Interviewer: A phenylalanine sits on a helix at this binding site, with the nanobody's CDR2 loop gathered against it. It belongs to the target, a DUF4214 domain-containing protein from Thermotogales.

The target sequence is: MEELKAIASACITDNRIYEIVYTISRMSEGDLQNFRSKVVGYFMARNSPEDMEAYKFYKIILEDENAKKVLELYEEIKNRKGQ

The starting nanobody is: EVQLVESGGGVVQPGGSLRLSCAASGFTLSDYDLYWYRQAAGIERELIASILILDFIFYVDSVKGRFTISRDNSENTMYLQMNSLRAEDTGLYYCAAISMQNGRGSNSYWGQGTLVTVSS

Structure prediction before any mutation:
């Protein structure tokens, strides 16, 4: 998905994004489900452009195994540049 | 002006306990995602525990049940209570505060580290 590639590229240029993606990738399925619920609750009362962009990011990265997929893409990008 | 400062490291025997502190000045810890990392000699830094948005707490499996992360907003300080310490817990322990939510100042703040040595 193009969104996952965009996040993987952002992980290369912004260590903050890398750290949260890495943390999410280490969550068990139970931890992940609980964290999704907190993310939804956190953003319900927020409507600034920055908050809406942050919510879009979390929505993507918390679905399926998307954090792990992003890290795979991140490593692929790094390996190609290292060559 | 803006700092994270770790303290509480030291030498303990296996099975012992330590409490690490991570005190913030110049910013409010509760506005950030909070992390503890450790680094043993010759090894990459590893994440061990975090407090994420809405106080969601995460531990890696190797410390789950032995370590407790917490935050005291009135003291602007994060803690790591480490129990049942093992030789493999030896390393330099760093705290970090990282904000994703508002993009303010691309801020990731890191402490200098506090050394924990577990040996008999």
């Amino acid at each position: 998905m193009e969104e996952l590639k965009a996040i993987a590229s952002a992980c290369i240029t912004d260590n903050r994004i890398y750290e949260i993606v890495y943390t999410i990738s280490r969550m068990s399925e139970g931890d992940l489900q609980n964290f999704r619920s907190k993310v939804v609750g956190y953003f319900m009362a927020r409507n600034s452009p920055e908050d809406m962009e942050a919510y879009k990011f979390y929505k993507i990265i918390l679905e399926d195994e998307n954090a792990k997929k992003v890290l795979e893409l991140y490593e692929e990008i790094k390996n190609r540049k290292g060559q | 002006e803006v700092q994270l400062v770790e303290s509480g490291g030291g030498v303990v025997q296996p099975g012992g306990s330590l409490r690490l502190s991570c005190a913030a000045s110049g910013f409010t810890l509760s506005d950030y995602d909070l992390y503890w990392y450790r680094q043993a000699a010759g090894i990459e830094r590893e994440l061990i525990a975090s407090i994420l948005i809405l106080d969601f707490i995460f531990y890696v499996d190797s410390v789950k049940g032995r370590f407790t992360i917490s935050r005291d907003n009135s003291e602007n300080t994060m803690y790591l209570q480490m129990n049942s310490l093992r030789a493999e817990d030896t390393g330099l322990y760093y705290c970090a505060a990282i904000s994703m939510q508002n993009g303010r100042g691309s801020n990731s703040y890191w402490g200098q580290g506090t050394l924990v040595t577990v040996s008999s």

How do they meet?

Designer: The structures and binding effects here are all computed, and none is an experimental finding. Numbering runs sequentially along each chain, without an antibody scheme. The binder's CDR2 covers that phenylalanine, target F35, while CDR3 lies by target R16 and the framework meets target E19.

Interviewer: All the swaps are in the binder. Is binding stronger or weaker with L52→A?

Designer: Weaker, by prediction. Binder L52 rests against target I20 and F35, and the alanine design has no reliable pose. Alanine is probably too short to reach that hydrophobic patch.

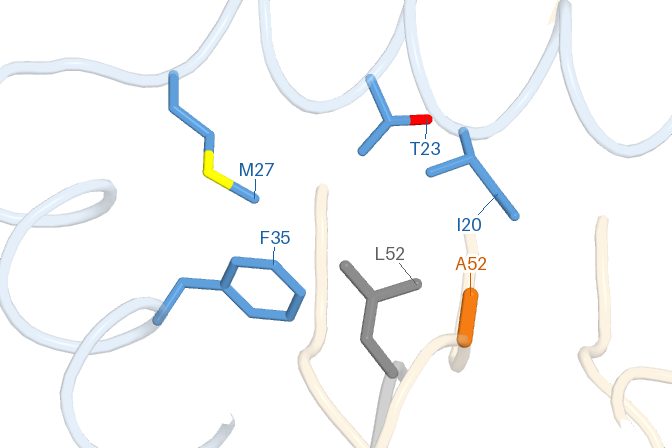
L52→A near target I20, T23, M27 and F35, with the old side chain gray, the new one orange and target residues blue. Only one of the repeated predictions is pictured each time, with dashes for its possible hydrogen bonds; some don't hold up in repeat predictions, and the text doesn't count them.

Interviewer: Does F56→M enhance affinity, reduce it or leave it alone?

Designer: It reduces predicted affinity. The ring spans target M27, D31, N34, F35 and K38, whereas the methionine design cannot be placed with confidence. A flexible chain seems a poor substitute for a broad, flat ring, although both are hydrophobic.

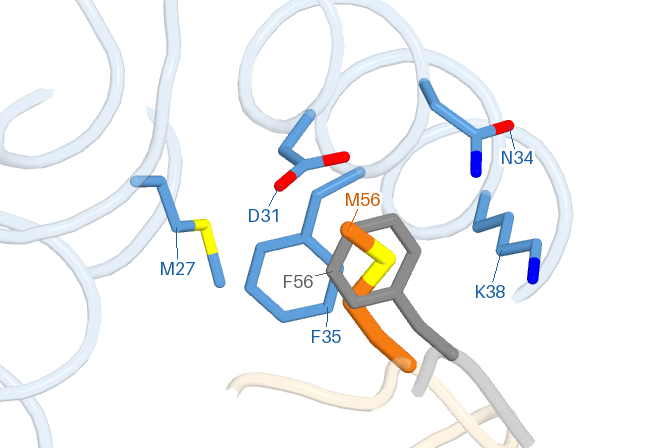
F56→M among target M27, D31, N34, F35 and K38.

Interviewer: Do S99→D, M100→D and N107→Y together make it bind better?

Designer: No, it is predicted to bind worse. Binder S99 has a backbone hydrogen bond to target R16, which N107 only grazes, and M100 lies against target R16, I17, I20 and F57. The new pose is uncertain. Putting a charge on that largely hydrophobic patch could be costly, but the swaps cannot be judged separately.

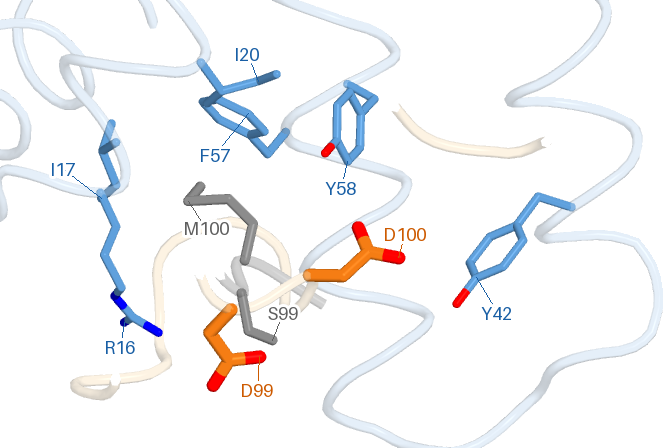
M100→D and S99→D, laid onto the earlier pose, near target R16, I17, I20 and F57.

Interviewer: Would I regret ordering G103→P?

Designer: Probably, since modelled binding gets worse. Binder G103 hardly reaches target R16 and the variant has no dependable pose, so contacts don't explain it. Proline may restrict the shape of CDR3. The start remains the running best.

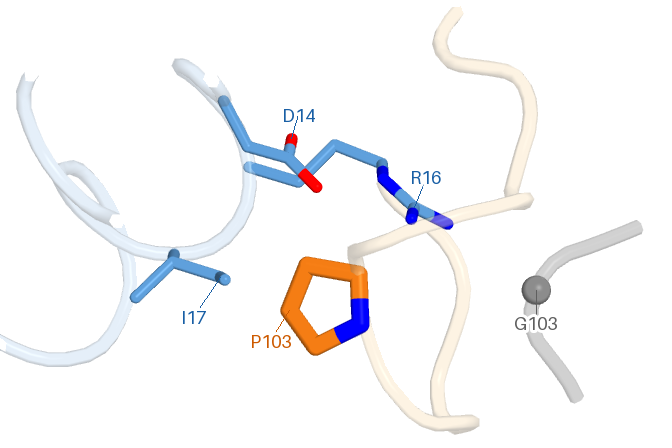
G103→P beside target D14, R16 and I17.

Interviewer: Does combining I53→Y, S99→T and N102→D reduce binding?

Designer: No, it increases predicted binding, and this design becomes the running best. At binder position 53, tyrosine keeps the contacts with target F35 and V39 and trades Y42 for Y58. Binder T99 retains the backbone hydrogen bond to target R16. Where N102 only brushes target E50, D102 forms a salt bridge with target R16.

Elsewhere, binder L54, F58 and N107 gain packing on target V39, T23 and R16, respectively. A ring plausibly suits the aromatic surroundings of position 53, but the credit belongs to the whole set.

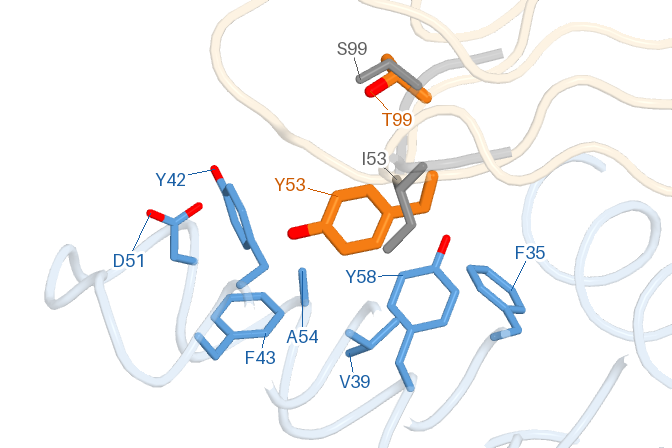
I53→Y and S99→T, with target F35, V39, Y42, F43 and Y58.

Interviewer: Add M100→I to that. Stronger or weaker?

Designer: Stronger in the prediction, so it joins the running best. In the preceding design, methionine touches target I20 and F57; isoleucine also reaches R16 and I17. Its compact, branched shape may fit more steadily, though methionine makes those same contacts in the starting design.

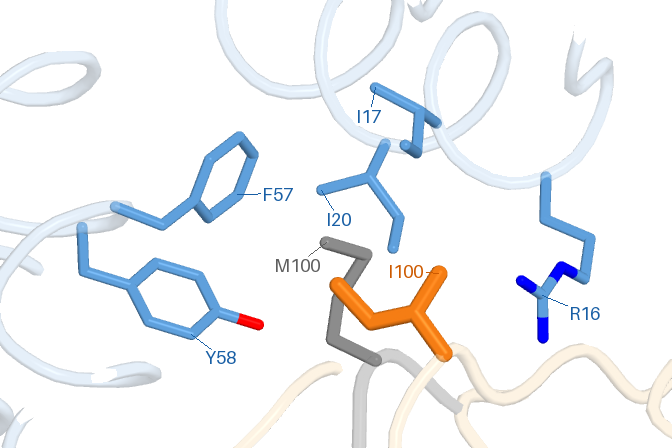
M100→I against target R16, I17, I20, F57 and Y58.

Interviewer: How would you classify Y53→R for affinity: enhancing, reducing or neutral?

Designer: Strongly reducing, as computed. In the running best, binder Y53 nestles among target F35, F43 and Y58. No convincing pose emerges with arginine, whose charged tip is probably hard to bury among those rings.

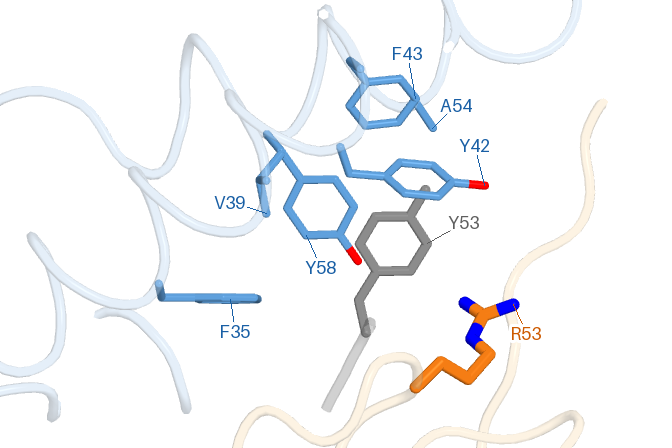
Y53→R, laid onto the earlier pose, near target F35, Y42, F43 and Y58.

Interviewer: Does I100→Y improve binding?

Designer: No, predicted binding is far worse. Tyrosine keeps the packing on target I17 and F57 but loses it on R16 and I20. It adds a backbone hydrogen bond to target R16, plus packing and a hydrogen bond with target E53. Binder D33 also gains a hydrogen bond to target Y58. My inference is that these polar contacts cannot make up for a poorer hydrophobic fit.

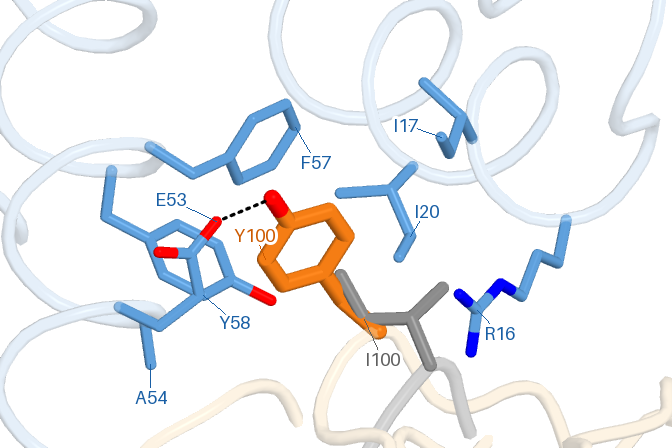
I100→Y with target R16, I17, I20, E53 and F57.

Interviewer: Would I regret a design with L54→I, F56→Y and I100→M?

Designer: Probably, as expected binding falls sharply. Binder L54 lies along target K38, V39 and Y42, with a backbone hydrogen bond to K38. Binder F56 covers the patch around target F35, and I100 the patch around target I20. The variant's placement is unresolved. Methionine reverses a favorable swap, but I can't apportion the loss.

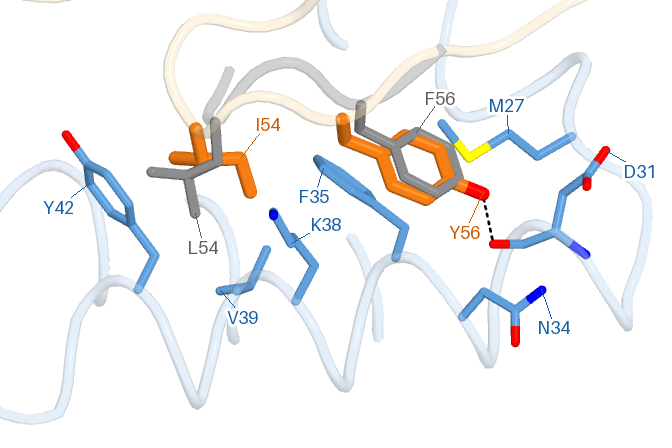
F56→Y and L54→I near target M27, F35, K38, V39 and Y42.

Interviewer: Does F58→I reduce binding?

Designer: Yes, the predicted drop is large. Binder F58 lies across target T23, R26, M27 and D31, and the isoleucine design finds no clear pose. A smaller, branched chain presumably cannot cover the same surface.

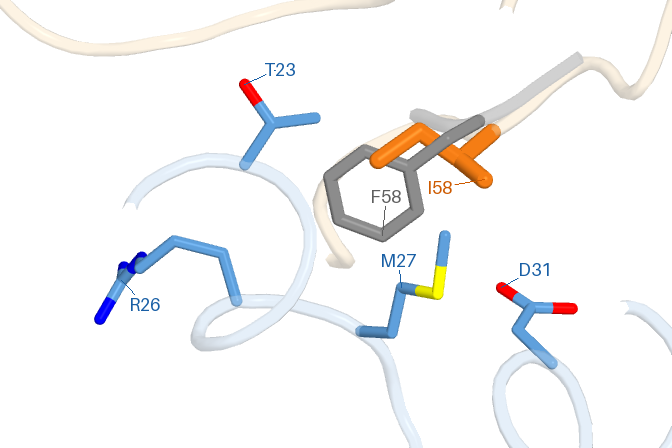
F58→I beside target T23, R26, M27 and D31.

Interviewer: Take L52→T, D55→K and I100→W together. Stronger or weaker?

Designer: Much weaker, as modelled. In the running best, L52 touches target T23 and F35, D55 skims target K38, and I100 fits against target R16, I17, I20 and F57. The new contacts are too uncertain to read. A shorter polar chain, a lysine near another lysine and a bulky tryptophan could each contribute.

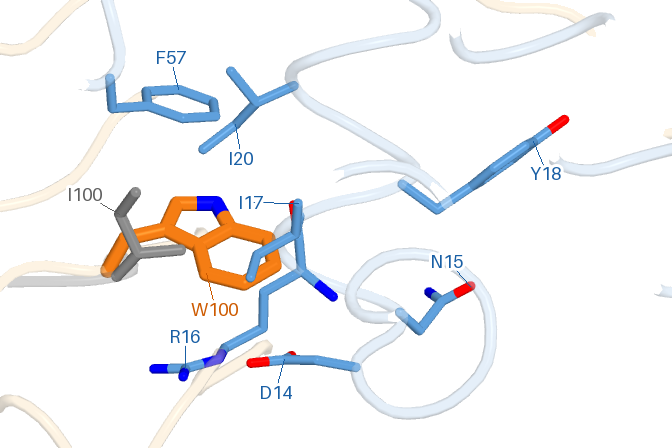
I100→W, laid onto the earlier pose, near target R16, I17, I20 and F57.

Interviewer: Is D33→N enhancing, reducing or neutral?

Designer: It greatly reduces predicted affinity. Binder D33, in CDR1, makes only glancing contact with target I20 and Y58, and the variant lacks a trustworthy pose. The contacts leave this unexplained, though the charge might help organize the binder's own loops.

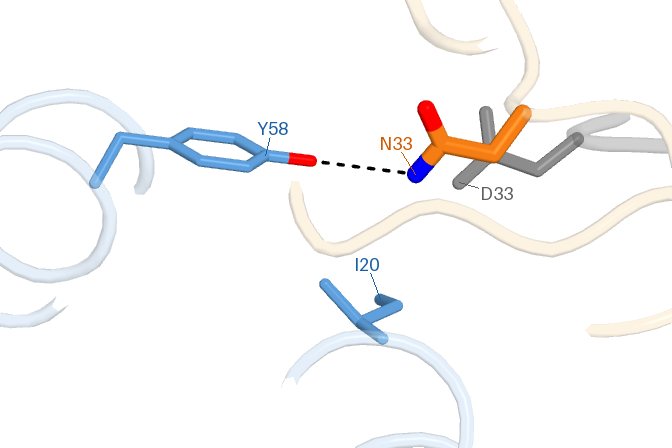
D33→N near target I20 and Y58.

Interviewer: Does F58→H make it bind better?

Designer: No, it is expected to bind far worse. Phenylalanine's packing across target T23, R26, M27 and D31 gives way to an uncertain pose. Histidine is aromatic, but smaller and more polar. Taken with isoleucine, this suggests the position needs a ring that is both broad and nonpolar.

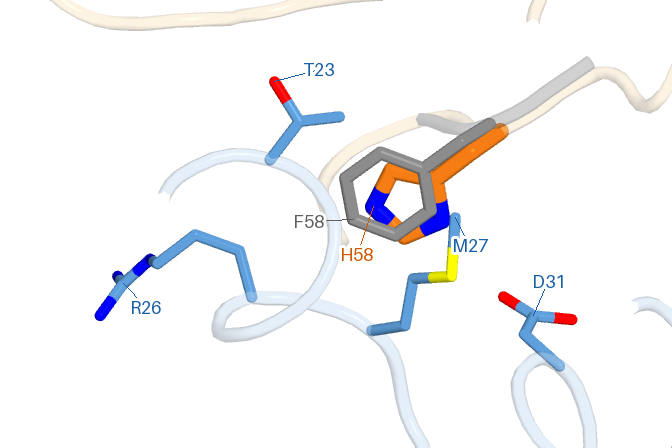
F58→H beside target T23, R26, M27 and D31.

Interviewer: Would I regret ordering Y53→I, F58→L and Q101→Y together?

Designer: Probably, because computed binding is much poorer. The design removes the ring facing target F35, F43 and Y58 and the ring over target R26 and M27, while binder Q101 scarcely meets target A54. No reliable pose results. The lost rings are plausible causes, but no swap is isolated.

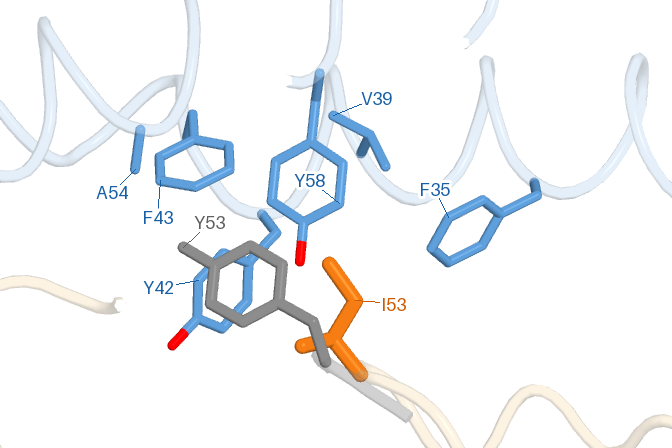
Y53→I among target F35, V39, Y42, F43 and Y58.

Interviewer: Does L54→E reduce binding?

Designer: No, predicted binding increases, and the swap enters the running best. Glutamate still lies against target K38 and Y42, but loses the V39 contact and the backbone hydrogen bond to K38. Binder Y53 picks up target Y42, and I100 picks up target A54 and Y58. Meanwhile binder L52 leaves target T23, and binder K64 loses a salt bridge to target D31.

A negative charge near target K38 may help, but no salt bridge appears there, and these mixed changes don't settle the cause.

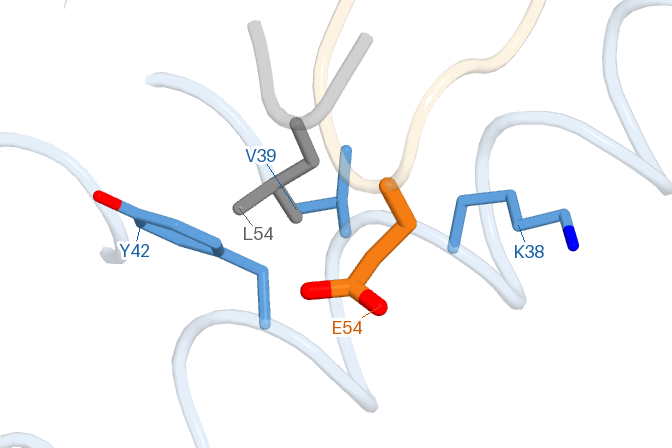
L54→E next to target K38, V39 and Y42.

Interviewer: With G103→T, is binding stronger or weaker?

Designer: Neither; it is predicted to be about equal, so glycine stays. Neither residue holds a steady contact with the target. The salt bridge from binder D102 to target R16 disappears, which suggests it is dispensable. The proline result may therefore reflect proline's particular constraints, although that swap sits in a different background.

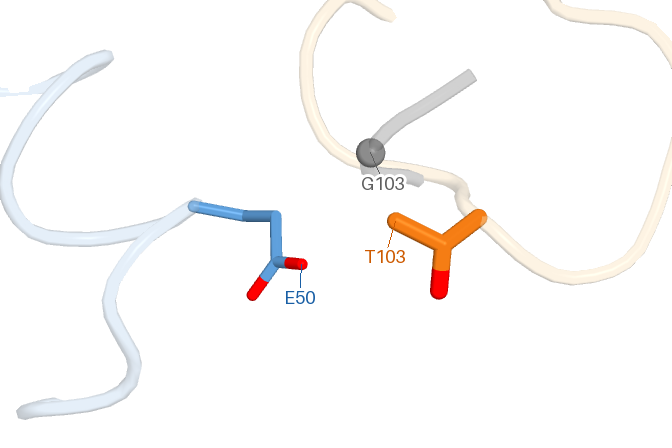
G103→T with target E50.

Interviewer: Which design ranks best overall?

Designer: The one carrying I53→Y, L54→E, S99→T, M100→I and N102→D. Its predicted binding is far better than the start's, and its interface is modelled with moderate confidence.

Its sequence is: EVQLVESGGGVVQPGGSLRLSCAASGFTLSDYDLYWYRQAAGIERELIASILYEDFIFYVDSVKGRFTISRDNSENTMYLQMNSLRAEDTGLYYCAAITIQDGRGSNSYWGQGTLVTVSS

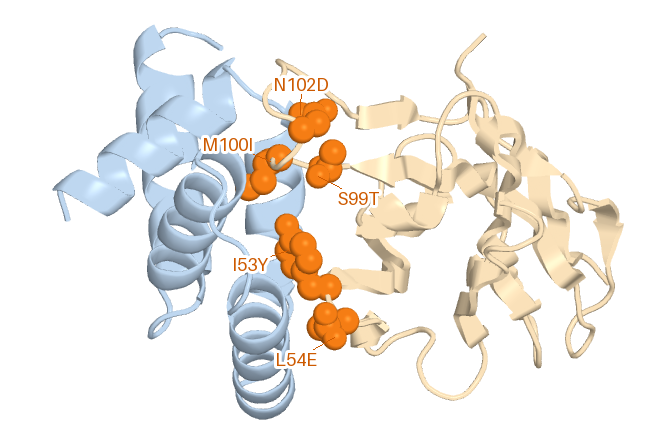
The whole final complex, with the target pale blue, the binder pale orange and side chains that differ from the start as orange spheres.

Interviewer: So what does this target want from a binder?

Designer: The predictions favor a largely hydrophobic, aromatic CDR2 against its helices. That means leucine at binder position 52 beside target F35, tyrosine at 53 among the target's rings, and phenylalanines at 56 and 58 around target M27. At binder position 54, next to target K38, glutamate is preferred to leucine.

In CDR3 they favor compact isoleucine at 100, against target I20 and F57. Binder T99 and D102 engage target R16, though neither has a demonstrated benefit alone, and Q101 hydrogen-bonds to target Y42 and D51. The binder's framework Y37 and R45 make polar contacts with target E19, but no swap tests them.

They favor keeping binder D33, despite its slight contact, and avoiding alanine at 52, arginine at 53, methionine at 56, isoleucine or histidine at 58 and proline at 103. They also argue against a bulky ring at 100, even one that brings new hydrogen bonds.